User: A tyrosine in one strand of my target, a DUF4183 domain-containing protein from Bacillales, pairs its backbone with my nanobody's CDR3. What surrounds it?

Target: MGLKIIKPTYEMGSKVVTAPVVTRFFHQTLEEKQAGDTIKVDVSDFLDDTGETPDELPELNMSNSYFNVYINGMLQMEDNFAYTAGEAGIGNLLITLPEESHIASGTPIILEVINYEPVVE

Starting nanobody: QLQLVESGGGLVQAGGSMRLSCAASGSISNDVIGWHRQAPGKQRELVAAISPVGTYYDDSVKGRFTISRDNTKNTVYLQMNSLKVEDTAVYYCARFATSGNTEQYWGQGTQVTVSS

This is the structural model for those sequences.
Amino acid sequence: MGLKIIKPTYEMGSKVVTAPVVTRFFHQTLEEKQAGDTIKVDVSDFLDDTGETPDELPELNMSNSYFNVYINGMLQMEDNFAYTAGEAGIGNLLITLPEESHIASGTPIILEVINYEPVVE
Amino acid sequence: QLQLVESGGGLVQAGGSMRLSCAASGSISNDVIGWHRQAPGKQRELVAAISPVGTYYDDSVKGRFTISRDNTKNTVYLQMNSLKVEDTAVYYCARFATSGNTEQYWGQGTQVTVSS
Repeated sequence: MGLKIIKPTYEMGSKVVTAPVVTRFFHQTLEEKQAGDTIKVDVSDFLDDTGETPDELPELNMSNSYFNVYINGMLQMEDNFAYTAGEAGIGNLLITLPEESHIASGTPIILEVINYEPVVE
Repeated sequence: QLQLVESGGGLVQAGGSMRLSCAASGSISNDVIGWHRQAPGKQRELVAAISPVGTYYDDSVKGRFTISRDNTKNTVYLQMNSLKVEDTAVYYCARFATSGNTEQYWGQGTQVTVSS
């Protein structure tokens, strides 16, 4: 009874889970783009889910994030996209069109950013 | 962890030329590297970027600036010709996030001053 056991009890006073934070950004191209073109979509050229211009593209959580790009409703394979977080002028999505591809004027582009965050319940 | 170090900035007369360098501590051959600039009192803006498959230029610099990469030296260059006073800014090198690597890196910046 007088012994203090240094390790083995832990009590579940709280849980840590991972919660996804999903933000979506919407853009419609203004002109046709050809193979080899690089398209920059600045954060000021997006709309968020409420239809407002977002203040920034979110930082990507180290090792706990990814982003998806949809062009004309189709999820794109990853090789031709680059992302910079930040406010207008800094935050942007770069899209480089591969060989023999093009994007018609008025094509919707959706950027979906997923960050996982710890949550203590 | 990747480190990016800018060099080559300084004072130049309008109409002149200057080349900026962005030296990386590791391979950047598959990376997207960009140059941003920030003039006093203004928002930072993307000026140019280079990827394995293409280049981007802001309209304000298209035809005057050229971005290039030397993979053997892990270095990206920004050749700036026909410089204007409005090109005066701190120029930052950055690596963009990609789907394969979501980490972004920024250099410390190098000052470019274009005198009239």

Model: That is target Tyr83, hydrogen-bonded to binder Ala97, numbering each chain sequentially rather than by an antibody scheme. Binder Val32 and Phe96 rest on target Ala82, while Tyr56 in CDR2 lies against target Thr38 and Lys40. All structures and effects on binding here are computed, not measured.

User: Is binding impaired by V53L+A97L?

Model: Yes, it is predicted to be impaired. Binder Leu53 still touches target Thr96, and Leu97 keeps the backbone pairing while reaching target Leu60. Binder Gln104 stops packing against target Thr84, but the contacts offer no clear explanation.

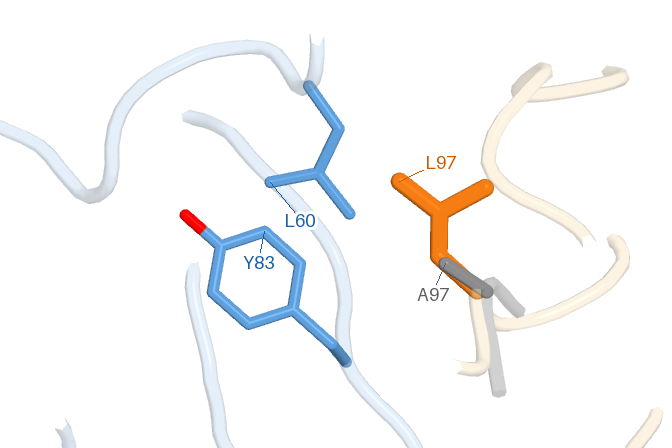
A97L beside target Leu60 and Tyr83, with the old side chain gray, the new one orange and target residues blue. Throughout, dashed lines are the polar contacts of just the one model drawn; only those that persist from model to model count as bonds in the text.

User: Is the A49I+Y56H variant better, worse or tied?

Model: Far worse, by prediction. The nanobody cannot be placed reliably, so its new contacts are unknown. Shrinking binder Tyr56 may cost packing, or isoleucine may crowd the spot where Ala49 grazes target Leu94.

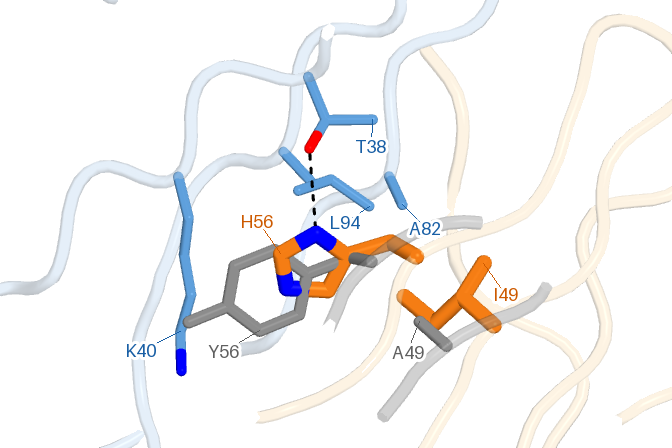
Y56H and A49I with target Thr38, Lys40, Ala82 and Leu94.

User: How would binding shift with S51F+Q104E?

Model: It is predicted to strengthen, making this the running best. Binder Ser51 only brushes target Thr96, whereas phenylalanine spreads across target Asn80, Phe81, Ala82, Leu94 and Thr96. Binder Glu104 loses glutamine's hydrogen bond to the target Ala85 backbone. Covering that largely nonpolar patch plausibly drives the gain, though the substitutions arrive together.

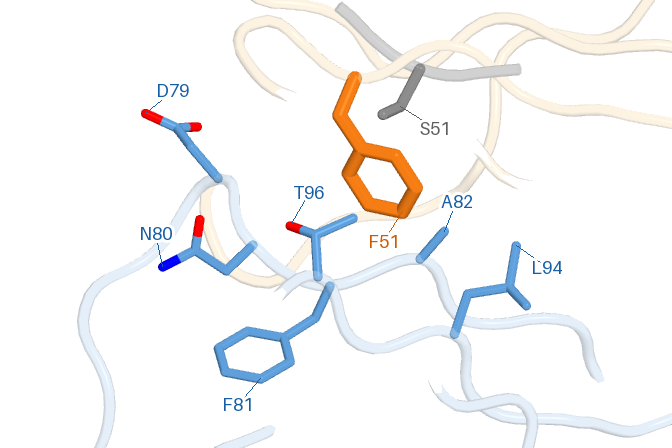
S51F with target Asn80, Phe81, Ala82, Leu94 and Thr96.

User: What does F51S+S99R do to affinity?

Model: It leaves predicted affinity about the same, so the running best stands. The ring's packing disappears, but binder Arg99, still against target Phe67, adds hydrogen bonds to target Asn68, Asp79 and the backbones of Phe67 and Gln76. A gain in CDR3 may offset a loss in CDR2.

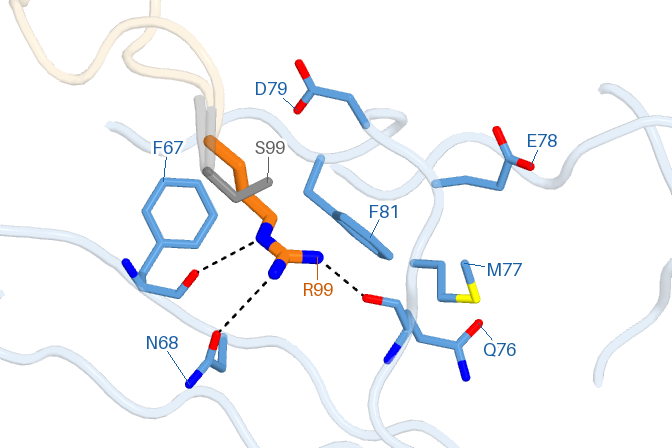
S99R with target Phe67, Asn68, Gln76 and Asp79.

User: Were the binder to carry A97P+E103G, how would it fare?

Model: Likely worse than the running best. Binder Pro97 touches target Leu60 but loses the pairing with Tyr83, as expected for a residue with no amide hydrogen. Binder Gly103 gives up faint contact with target Met62 and Ser63, and may also loosen the loop.

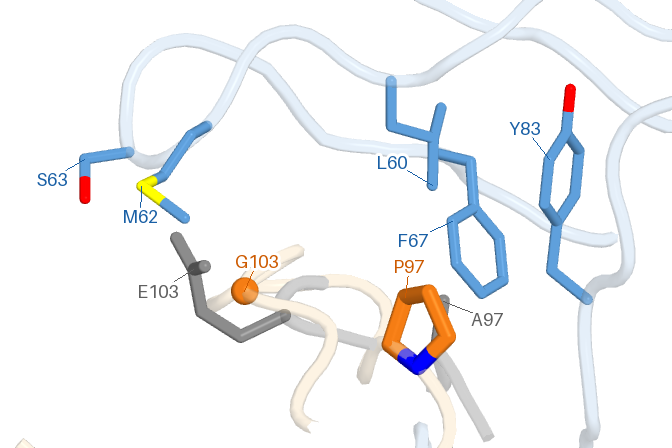
A97P and E103G with target Leu60, Met62, Ser63 and Tyr83.

User: Suppose Y56K+F96L goes in. What happens to binding?

Model: Predicted binding decreases sharply. In the running best, Tyr56 covers target Thr38, Lys40 and Leu94; lysine retains only Thr38 and may be repelled by Lys40. Binder Leu96 keeps phenylalanine's contact with target Ala82, so suspicion falls on position 56.

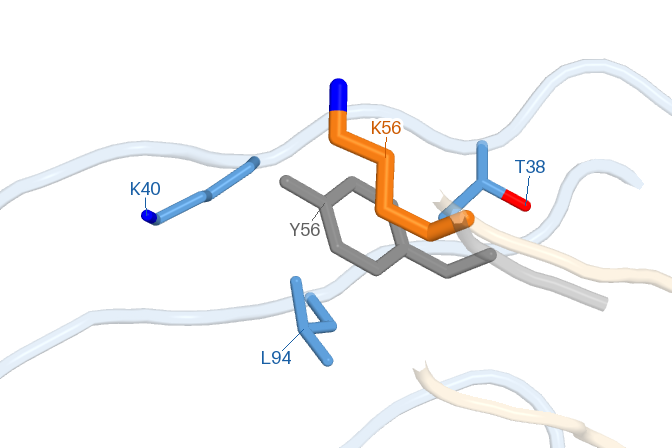
Y56K with target Thr38, Lys40 and Leu94.

User: Does V32F+T98F impair binding?

Model: Yes, severely in the prediction. Binder Phe32 extends from target Ala82 to Asn80 and Phe81, while Phe98, like threonine, only skims target Phe67 and Phe81. Binder Gln43 loses its hold on the target loop from Ala88 to Ile90, so the added bulk may shift how the nanobody sits.

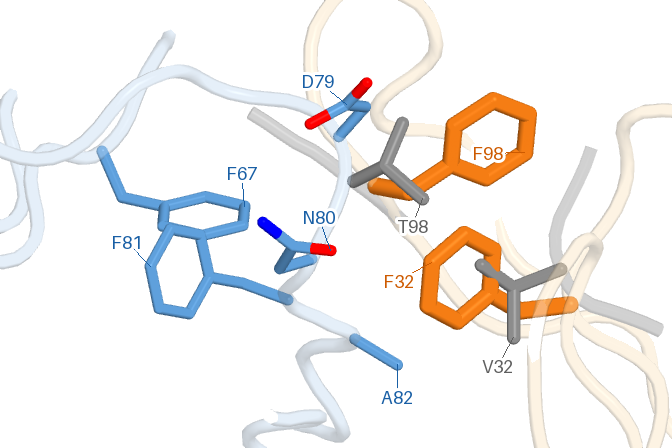
V32F and T98F with target Phe67, Asn80, Phe81 and Ala82.

User: Better, worse or a tie for V32A+S99D?

Model: Much worse, as modelled. Binder Ala32 no longer reaches target Ala82, and Asp99 hardly meets target Phe67, where serine packs. A carboxylate may also be unwelcome near target Glu78 and Asp79.

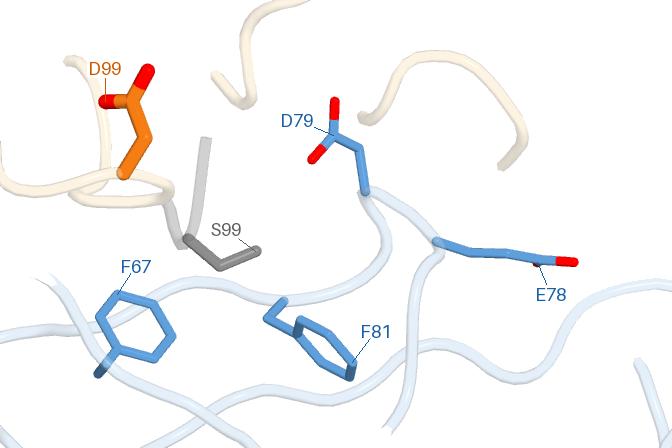
S99D with target Phe67, Glu78, Asp79 and Phe81.

User: How would binding respond to T98W+T102H?

Model: It is expected to weaken greatly. Binder Trp98 makes only glancing contact with target Phe67 and Glu78, so its large ring seems to add little. Binder His102 stays on target Leu60 but loses threonine's hydrogen bond to Ser65.

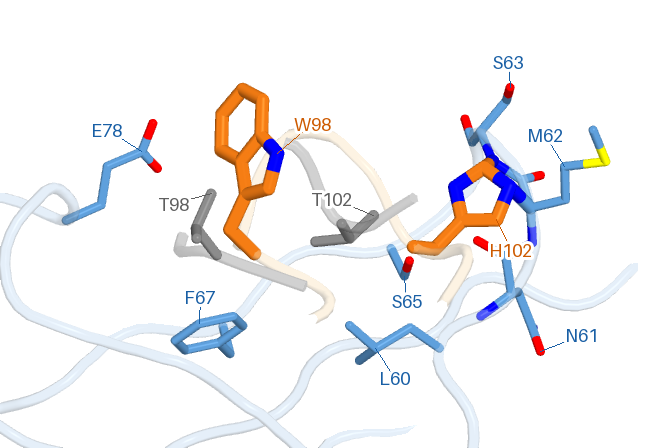
T102H and T98W with target Leu60, Ser65, Phe67 and Glu78.

User: What does V53H+T98Y do to affinity?

Model: It reduces computed affinity substantially. Binder His53 loses valine's light touch on target Thr96, and Tyr98 finds no firm packing. Binder Gln43 also slips off target Gly89 and Ile90. Position 98 seems to offer rings no pocket, although each comes with a second substitution.

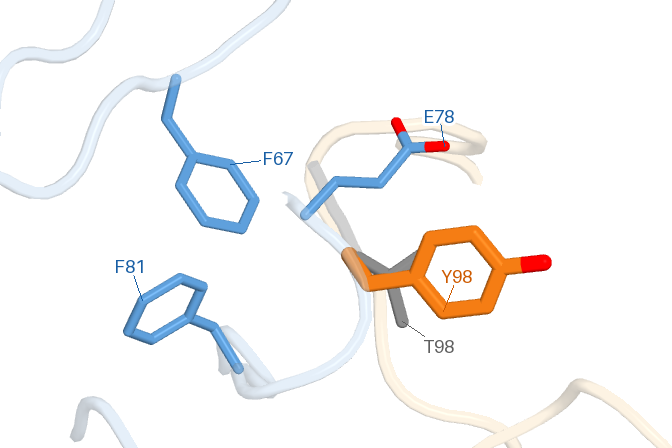
T98Y with target Phe67, Glu78 and Phe81.

User: How would a binder carrying N30L+A97T fare?

Model: Likely worse than the running best. Binder position 30 makes no lasting contact either way, while Thr97 keeps the backbone pairing and adds packing against target Leu60 and Tyr83. These contacts do not explain the decline.

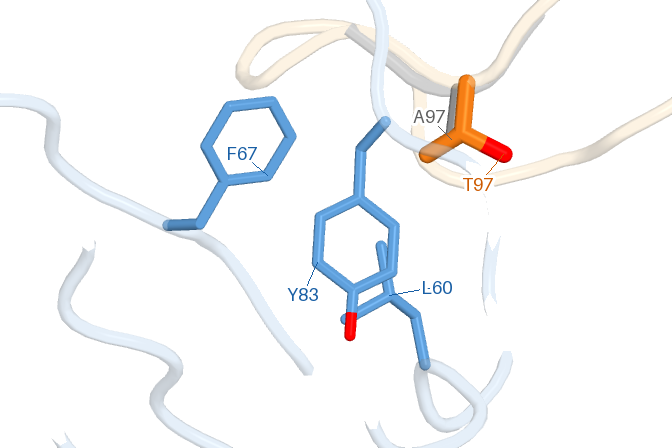
A97T with target Leu60, Phe67 and Tyr83.

User: What happens to binding if F96L+S99Q is introduced?

Model: Predicted binding increases, and this becomes the running best. Binder Leu96 still rests on target Ala82, while Gln99 spans target Phe67 and Phe81, where serine reaches only the first. That longer reach may be the benefit. Leu96 is tolerated here, which points further toward Y56K as the problem in Y56K+F96L.

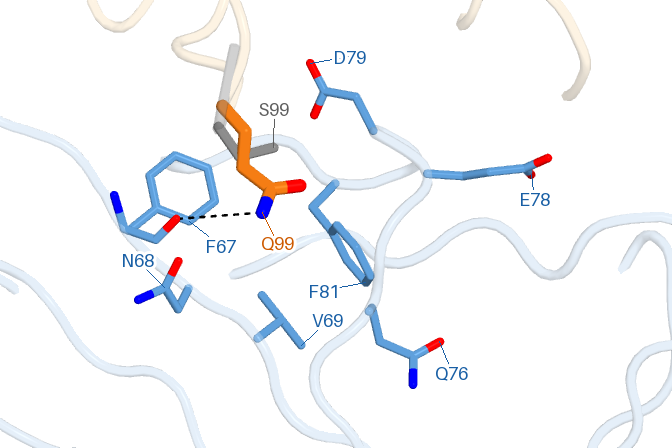
S99Q with target Phe67, Asp79 and Phe81.

User: Is binding hurt by A49G+Y56T?

Model: Yes, the predicted loss is large. Binder Thr56 hydrogen-bonds to target Thr38 but lacks tyrosine's reach to Lys40 and Leu94, and binder Thr55 loses its backbone bond to target Thr38. Binder Gly49 gives up a slight contact with target Leu94. The new hydrogen bond apparently cannot replace a broad ring.

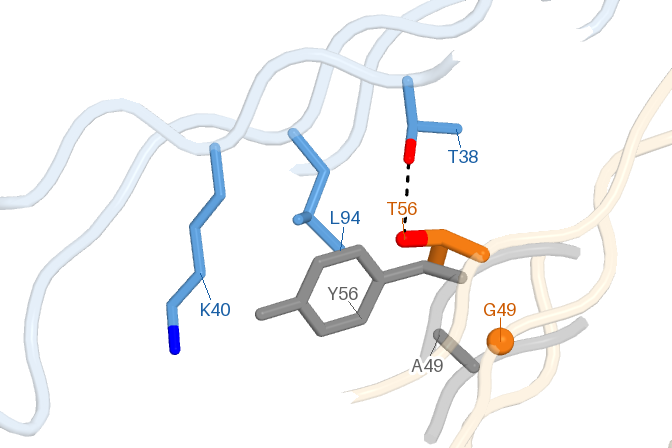
Y56T and A49G with target Thr38, Lys40 and Leu94.

User: Would you tag F51S+T102L as better, worse or a tie?

Model: Worse, by prediction. Binder Ser51 again uncovers the patch around target Ala82, and Gln99 loses target Phe81. Binder Leu102 trades target Leu60 and the Ser65 hydrogen bond for packing against Tyr66 and Phe67, seemingly too little to compensate.

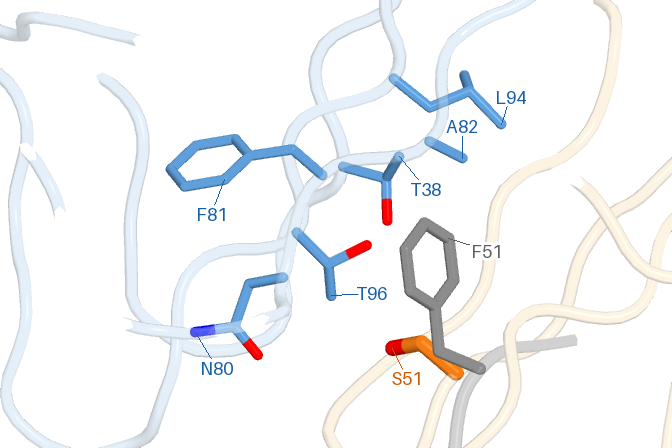
F51S with target Asn80, Phe81, Ala82, Leu94 and Thr96.

User: How would binding shift if the binder took on Q99L+T102P?

Model: It is predicted to strengthen, giving a new running best. Binder Leu99 keeps target Phe67 and Phe81 and adds packing and a backbone hydrogen bond with Asp79, to which binder Thr98 now also bonds. Binder Pro102 exchanges threonine's contacts for packing against target Ser65 and Tyr66. Leucine plausibly suits the aromatic pair while proline steadies the loop, but their contributions cannot be separated.

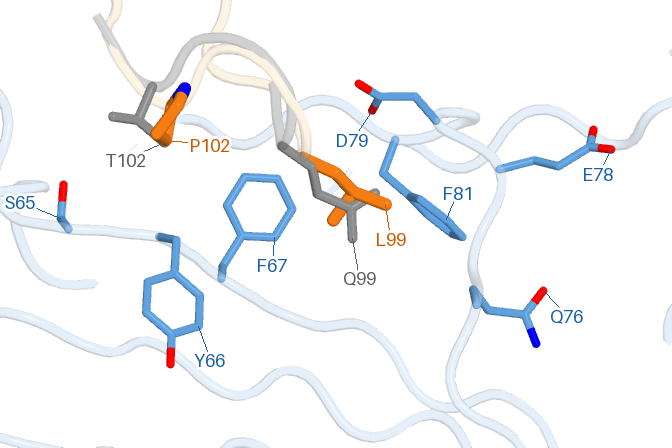
Q99L and T102P with target Ser65, Tyr66, Phe67, Asp79 and Phe81.

User: What is the effect of F51K+T98V on affinity?

Model: Predicted affinity falls steeply, and no dependable bound arrangement emerges. Judging from the old contacts alone, lysine brings a charge to the patch that binder Phe51 covers, and valine lacks the hydroxyl that lets binder Thr98 bond to target Asp79.

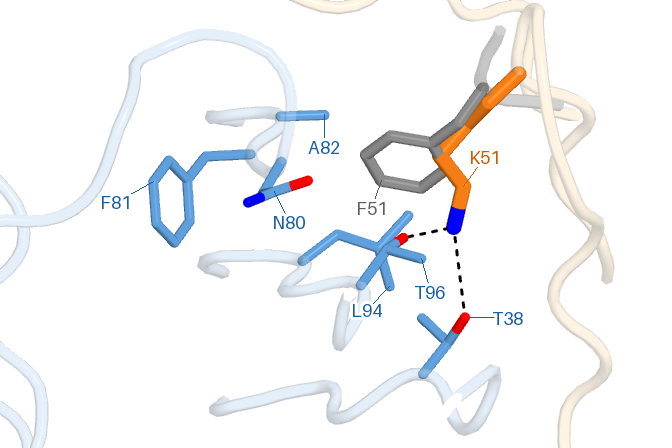
F51K with target Asn80, Phe81, Ala82, Leu94 and Thr96.

User: With T98L+G100D, how would the binder compare with the running best?

Model: Likely far worse. Binder Thr98 and Gly100 both hydrogen-bond to target Asp79, and both bonds vanish. Binder Leu98 lies against target Ala82 instead, while Asp100 puts a negative charge beside target Asp79, probably repelling it.

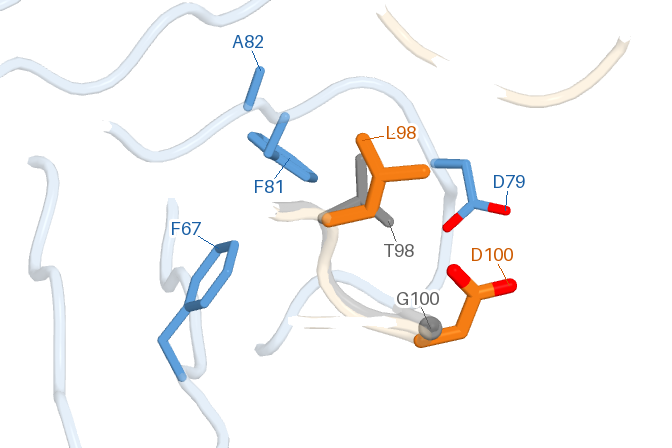
T98L and G100D with target Phe67, Asp79, Phe81 and Ala82.

User: Which design is best overall, and what does this target want?

Model: The best carries S51F+F96L+S99L+T102P+Q104E and is predicted to bind far better than the start, with a confidently modelled interface.

Its sequence is: QLQLVESGGGLVQAGGSMRLSCAASGSISNDVIGWHRQAPGKQRELVAAIFPVGTYYDDSVKGRFTISRDNTKNTVYLQMNSLKVEDTAVYYCARLATLGNPEEYWGQGTQVTVSS

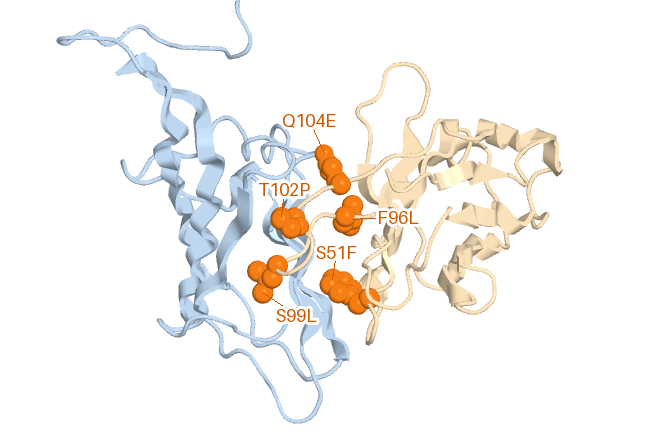
The final complex, with the target pale blue, the binder pale orange and side chains that differ from the start as orange spheres.

The predictions favor aromatic rings in CDR2, with Phe51 over the patch around target Ala82 and Leu94, and Tyr56 across target Thr38, Lys40 and Leu94. Moderate nonpolar side chains at binder positions 32 and 96 also meet target Ala82, while framework Gln43 holds the target loop at Ala88.

In CDR3, they favor a small Ala97 paired with the target Tyr83 backbone, Leu99 against target Phe67 and Phe81, and Pro102 on target Ser65 and Tyr66, with binder Thr98 and Gly100 hydrogen-bonding to target Asp79.

They disfavor replacing Phe51 or Tyr56, enlarging Ala97, exchanging Thr98 for nonpolar or aromatic residues, and placing acids at binder positions 99 or 100 beside the target's acidic loop. Because the substitutions all come in pairs, each single-position preference remains an inference.